# Tuning a minibinder against a Eubacteriales kinase domain

The target, a protein kinase domain-containing protein from Eubacteriales: MNVIKDVNYDGINYNLREGMYRYIGSGSGRRVFDLENGYVVKVAKNRKGIAQNQVEYEIALADQTNLFAKIPNASMDYRFLIMEKAERMRNFSYIFMYFNVRNYRELFYLEPIRYNLYKYNLIPKDLARITSWGIINGRPVIIDYGFTYSVRRRYYSFF

The starting binder, 91 residues long: MTIEEKIELVKEMSKKLARPFYELDAQVDALEDKVEELEEKLKKGDKEAKERIEFLKEQIDFIEKNLIDPLDKVNDGLDEILEDLEEEAKQ

Modelled complex:
Amino acid sequence: MNVIKDVNYDGINYNLREGMYRYIGSGSGRRVFDLENGYVVKVAKNRKGIAQNQVEYEIALADQTNLFAKIPNASMDYRFLIMEKAERMRNFSYIFMYFNVRNYRELFYLEPIRYNLYKYNLIPKDLARITSWGIINGRPVIIDYGFTYSVRRRYYSFF
Amino acid sequence: MTIEEKIELVKEMSKKLARPFYELDAQVDALEDKVEELEEKLKKGDKEAKERIEFLKEQIDFIEKNLIDPLDKVNDGLDEILEDLEEEAKQ
Repeated sequence: MNVIKDVNYDGINYNLREGMYRYIGSGSGRRVFDLENGYVVKVAKNRKGIAQNQVEYEIALADQTNLFAKIPNASMDYRFLIMEKAERMRNFSYIFMYFNVRNYRELFYLEPIRYNLYKYNLIPKDLARITSWGIINGRPVIIDYGFTYSVRRRYYSFF
Repeated sequence: MTIEEKIELVKEMSKKLARPFYELDAQVDALEDKVEELEEKLKKGDKEAKERIEFLKEQIDFIEKNLIDPLDKVNDGLDEILEDLEEEAKQ
């Protein structure tokens, strides 16, 4: 049994309050911390973050490709989400080389990418940010995929 | 300091930001919950709720713009320094 199967979220919350995990970054709904075991925890700040954690967990459960960083666990209230830690990318050059495209427009027109955009209601503009991508074992993966059109419409209506 | 010692220092500085973010996020969330309660009262005709809502939103804005956003910028700088140090250590 690995630790990710039986996650102690009360223990993670205690360690967060004690400053035991390195803060990696945030958006309007979540903060991300390094668990230092090959995974990160995404901690919802508010209802927007809970919605994004739930969407990411649902996509990760349904996904049968290697396009998305895997999510082995989430708390029952979706306040906490455990995701594979990816290496940071600085620019899109490696992604374009990996997928054999010249730019992000060609990338998002590739059938496997385009299929997932429509299947999961993902917003291409947000996936055109390099911070939405990382590298796991040499492979580009999407690491920020909770900001769908439905989440944006429900919680970010004045965008 | 060695490169490795600099890496550990930056990691420890980044860990110190976790507690402030946790506490500030909790305060903003509590204020947003109170705003939601007052918005329901306003819909039911409690017109005095409007000024209380505006006051709480000003407090949320103050926390986000003057406390959270500057700390996020500090962390962005720490992350950039950490990435550069880790790349240098690989040579």

The target site includes helix residues L16, R17 and R47, strand residues S26, R31 and F33, and loop residues M20, R22, Y23, K45, R88 and R90. All structures and binding effects here are predictions, not measurements. Each swap changes a binder residue in the running best, initially the starting binder, which has no reliable pose on the target.

## 1. D25V

What does D25V do in the binder's first helix? Predicted affinity is lower. The swap trades a negative charge for a nonpolar branch, but neither version docks reliably, so contacts cannot explain the result.

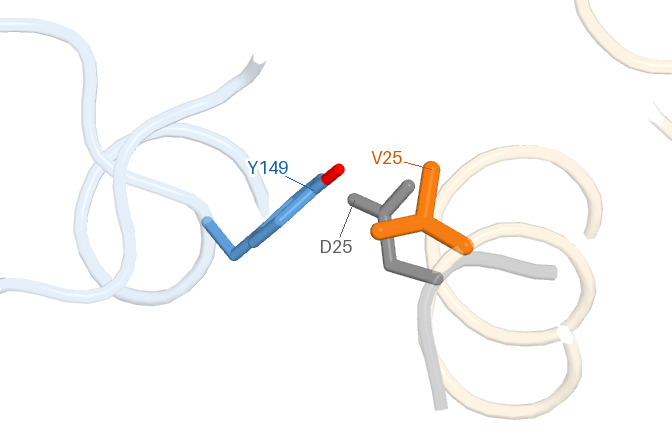
D25V near target Y149, with the old binder laid onto the new pose, the old side chain gray, the new orange and target residues blue. The close-ups each come from a single predicted structure, whose polar contacts are dashed; some don't hold up in repeat predictions, and the text doesn't count them.

## 2. K11G

How does K11G, earlier in that helix, fare? It is computed to be unfavorable. Again both poses are uncertain, though glycine's flexibility may destabilize the helix.

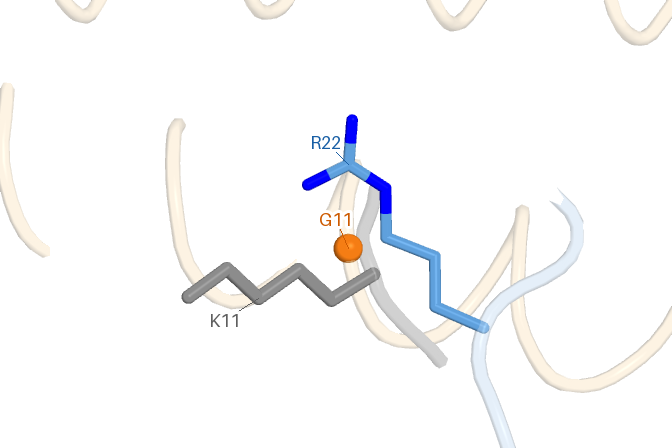
K11G with target R22.

## 3. Y22F

What follows from Y22F, which removes a first-helix hydroxyl? Predicted affinity is higher, and this design becomes the running best. A credible pose emerges, with F22 against target L16 and F33. These nonpolar neighbors probably suit a plain ring better than one whose hydroxyl needs a hydrogen-bond partner.

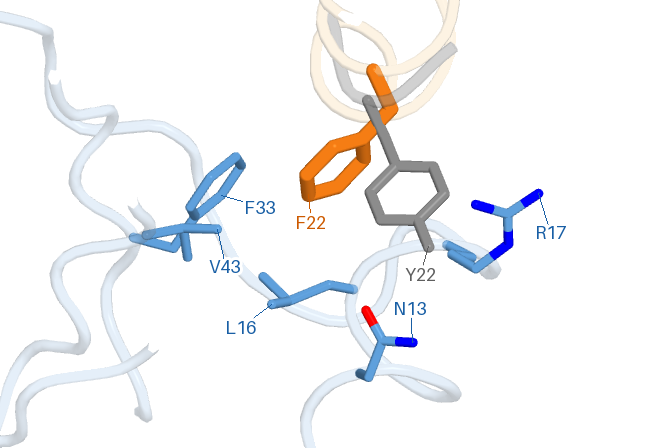
Y22F with target N13, L16, R17, F33 and V43.

## 4. F21K

How does the neighboring position take F21K? Predicted affinity is much lower. F21 rests against target Y23 and R31, whereas the lysine design has no dependable pose. A positive charge beside R31 is a plausible cause.

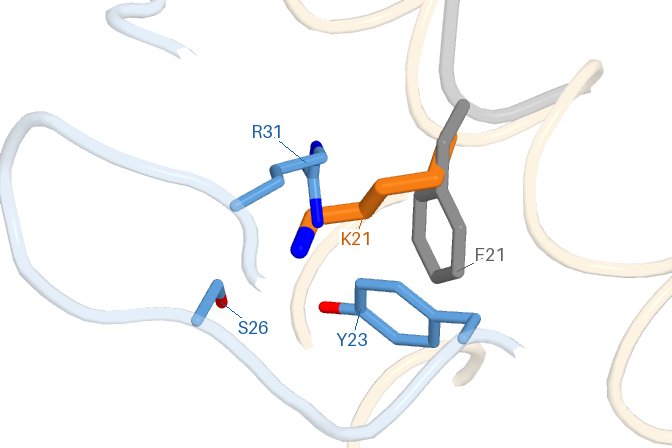
F21K laid onto the earlier pose, with target Y23, S26 and R31.

## 5. E83S

What happens with E83S in the second helix? Predicted affinity is about the same, and the swap is not kept. E83 touches target R88 and R90 and forms a salt bridge with R90; serine hydrogen-bonds to R90 instead. Binder K15 also gains a salt bridge to target E36, which may help offset the loss.

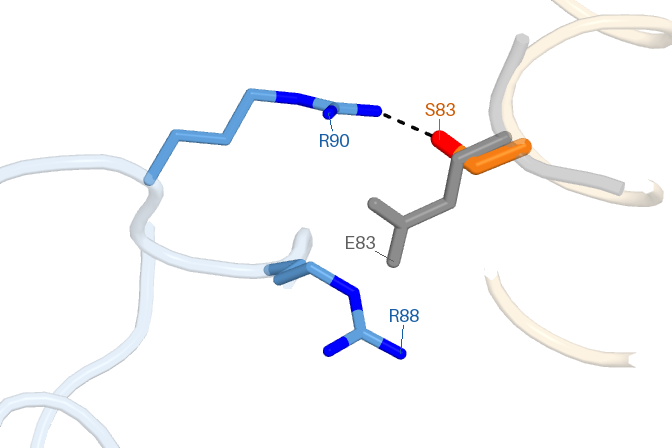
E83S with target R88 and R90.

## 6. L82I

Does L82I, one position earlier, matter? It is computed to be roughly neutral, so leucine stays. L82 lies against target R22, which isoleucine only grazes. Binder K15 pairs with target E36, while binder R19 comes near the like-charged target R17, so the small changes may cancel.

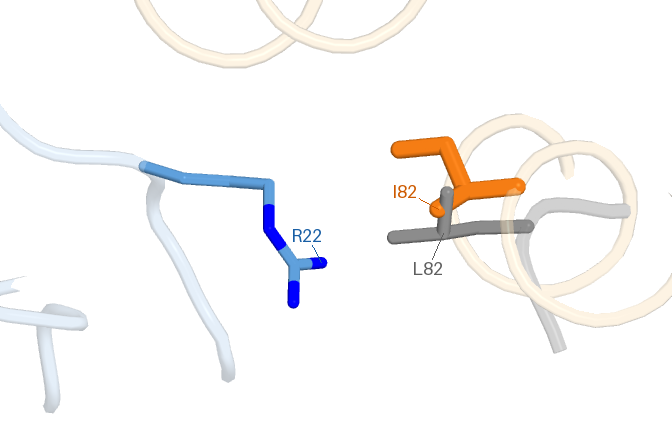
L82I with target R22.

## 7. D79W

What is the effect of D79W in the second helix? The swap is computed to be unfavorable. D79 forms a salt bridge with target R22, and with tryptophan the pose becomes uncertain. A bulky, neutral ring is probably a poor substitute for that charge pairing.

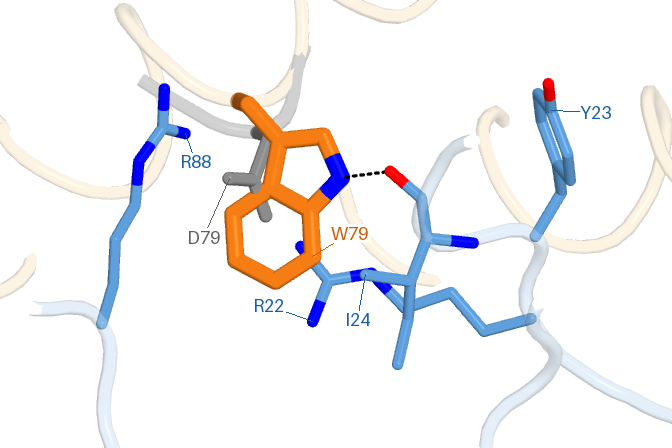
D79W with target R22, Y23, I24 and R88.

## 8. D25Q

Back in the first helix, what does D25Q bring? Predicted affinity is far lower. D25 touches target R31 and K45, forming a salt bridge with R31, while the glutamine design cannot be placed reliably. Valine and glutamine both remove the charge, suggesting that this basic patch favors an acid.

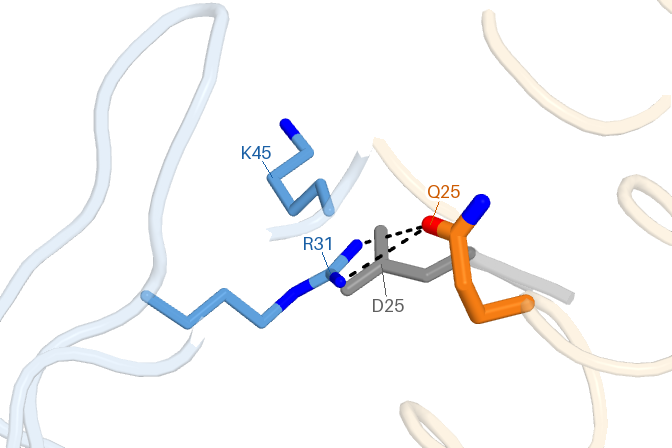
D25Q with target R31 and K45.

## 9. K15Y

How does K15Y fare in the first helix? It is computed to be strongly unfavorable. K15 lies along target M20, Y21 and R22, and tyrosine leaves no trustworthy pose. A slender, flexible chain may follow this loop better than a ring, and the lost positive charge could also matter.

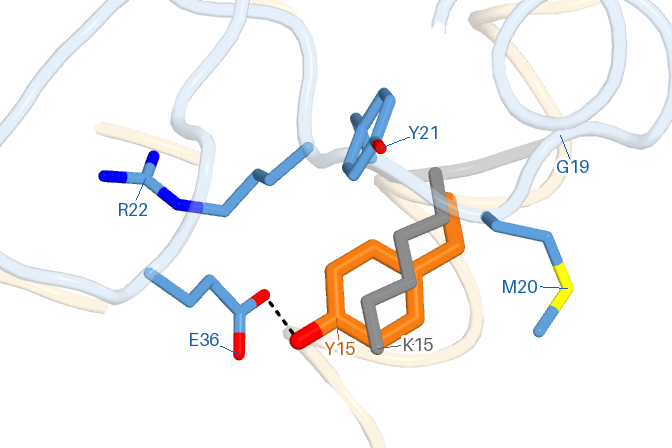
K15Y with target G19, M20, Y21, R22 and E36.

## 10. F22K

What comes of revisiting position 22 with F22K? Predicted affinity drops sharply. The ring's contacts with target L16 and F33 give way to an uncertain pose. As the comparison with tyrosine suggests, this patch seems to prefer a wholly nonpolar side chain.

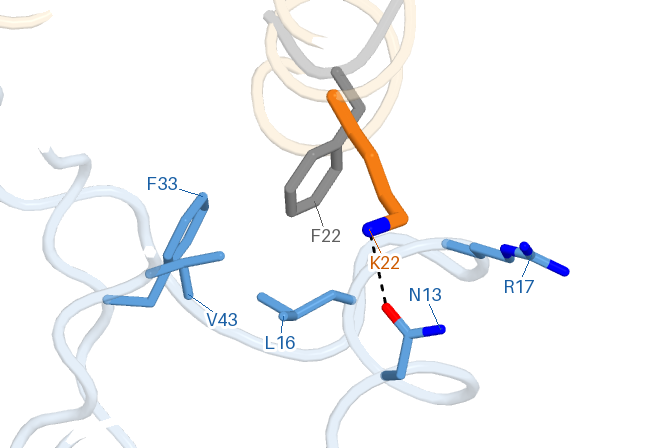
F22K with target N13, L16, R17, F33 and V43.

## 11. N75F

What does N75F do to the second helix? The computed effect is very unfavorable. N75 sits against target Y23 and hydrogen-bonds to the backbone of Y23 and I24. Phenylalanine's ring cannot make those bonds, which probably explains why the design no longer docks reliably.

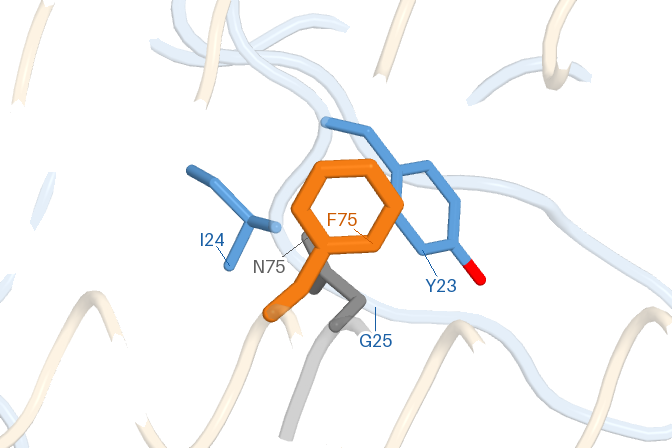
N75F with target Y23, I24 and G25.

## 12. K15E

What if K15E reverses a charge in the first helix? Predicted affinity is much lower. Lysine's contacts with target M20, Y21 and R22 are replaced by an unsettled pose. Glutamate may be repelled by nearby target E36, but neutral tyrosine also fares badly, so lysine's shape or positive charge probably contributes in its own right.

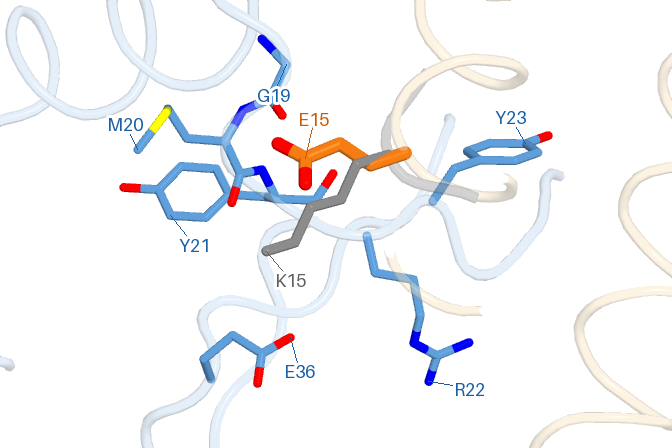
K15E laid onto the earlier pose, with target G19, M20, Y21, R22, Y23 and E36.

## 13. F21W

How does F21W, a larger ring in the first helix, compare? It is computed to be unfavorable. Phenylalanine meets target Y23 and R31, but the tryptophan design finds no convincing pose. There may be too little room for it.

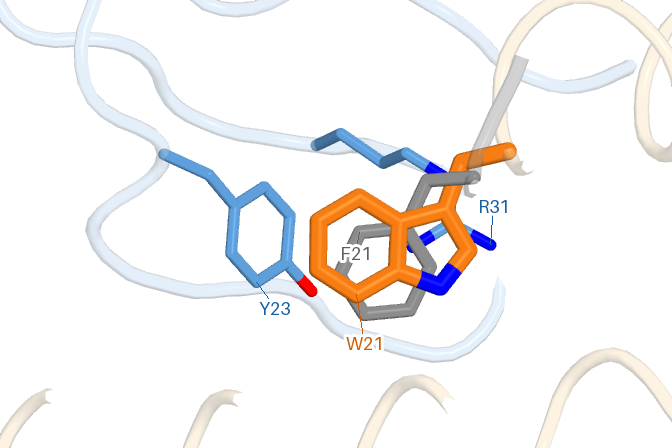
F21W with target Y23 and R31.

## 14. E80W

What results from E80W in the second helix? Predicted affinity is lower. E80 only brushes target R88 and R90, whereas tryptophan settles against R88. Binder K15 gains its salt bridge to target E36, but binder R19 loses a hydrogen bond to the target R17 backbone. That loss, or removing an acid near arginines, may outweigh the added packing.

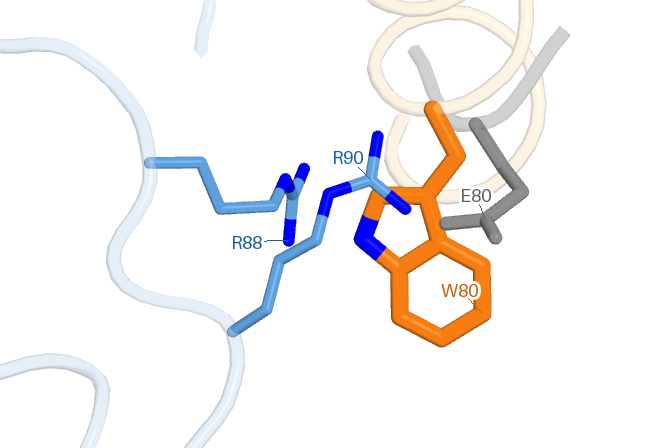
E80W with target R88 and R90.

## 15. F21A

What happens when F21A shrinks a first-helix side chain? Predicted affinity is far higher, making this the running best. Alanine still touches target Y23 and R31. Binder D25 gains a salt bridge to target K45, binder D29 reaches K45 too, and binder K15 pairs with target E36.

Meanwhile, binder K11 leaves target R22, binder A18 leaves target F33, and binder S14 loses its hydrogen bond to the target Y23 backbone. Given the lysine and tryptophan results, a small, neutral residue probably lets the helix seat better.

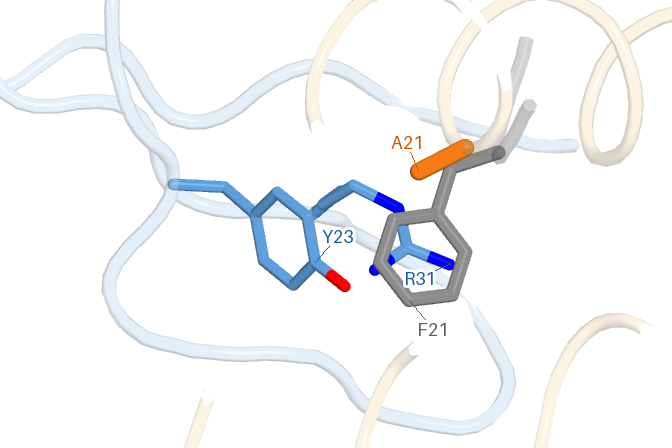
F21A with target Y23 and R31.

## 16. S14M

What does S14M do in the same helix? The swap is computed to be favorable and joins the running best. Both residues contact target R22, but methionine offers more nonpolar surface to the arginine's stem and generally suits helices better.

Binder D72 gains a hydrogen bond to target S26, and binder K11 returns to R22 despite their like charges. Binder K15 loses its R22 contact and its salt bridge to target E36, and binder L71 loses a backbone hydrogen bond to target Y23. With so much shifting, the source of the gain is uncertain.

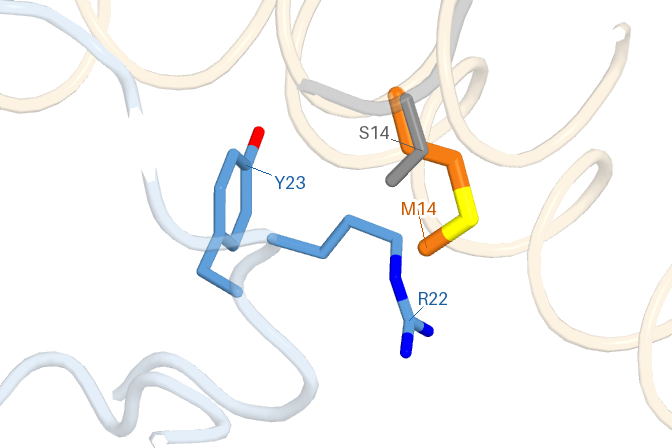
S14M with target R22 and Y23.

## What this target favors

The best design overall carries S14M/F21A/Y22F: MTIEEKIELVKEMMKKLARPAFELDAQVDALEDKVEELEEKLKKGDKEAKERIEFLKEQIDFIEKNLIDPLDKVNDGLDEILEDLEEEAKQ

Its predicted affinity is far higher than the starting binder's, and its interface is modelled with confidence.

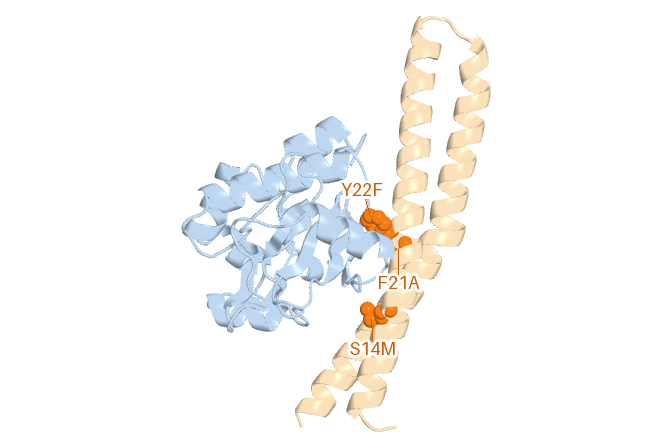
The final complex, with the target pale blue, the binder pale orange and side chains that differ from the start as orange spheres.

In the binder's first helix, the predictions favor a nonpolar ring at 22, finally lying against target L16 and R17, and a small residue at 21 beside target Y23 and R31. They also favor methionine at 14 against target R22, lysine at 15 along target M20, and aspartate at 25 pairing with target R31 and K45.

In the second helix, they favor asparagine at 75, bonding to the target Y23 backbone, and an acid at 79, which ends up paired with target R88. Positions 82 and 83 tolerate the modest swaps tried. Further salt bridges, never tested by swaps, join binder R19, E36 and D72 to target E18, R47 and R31, respectively.

The predictions argue against bulk or positive charge at 21, polar groups at 22, losing the acid at 25, replacing K15, glycine at 11, and aromatic rings at 75, 79 or 80.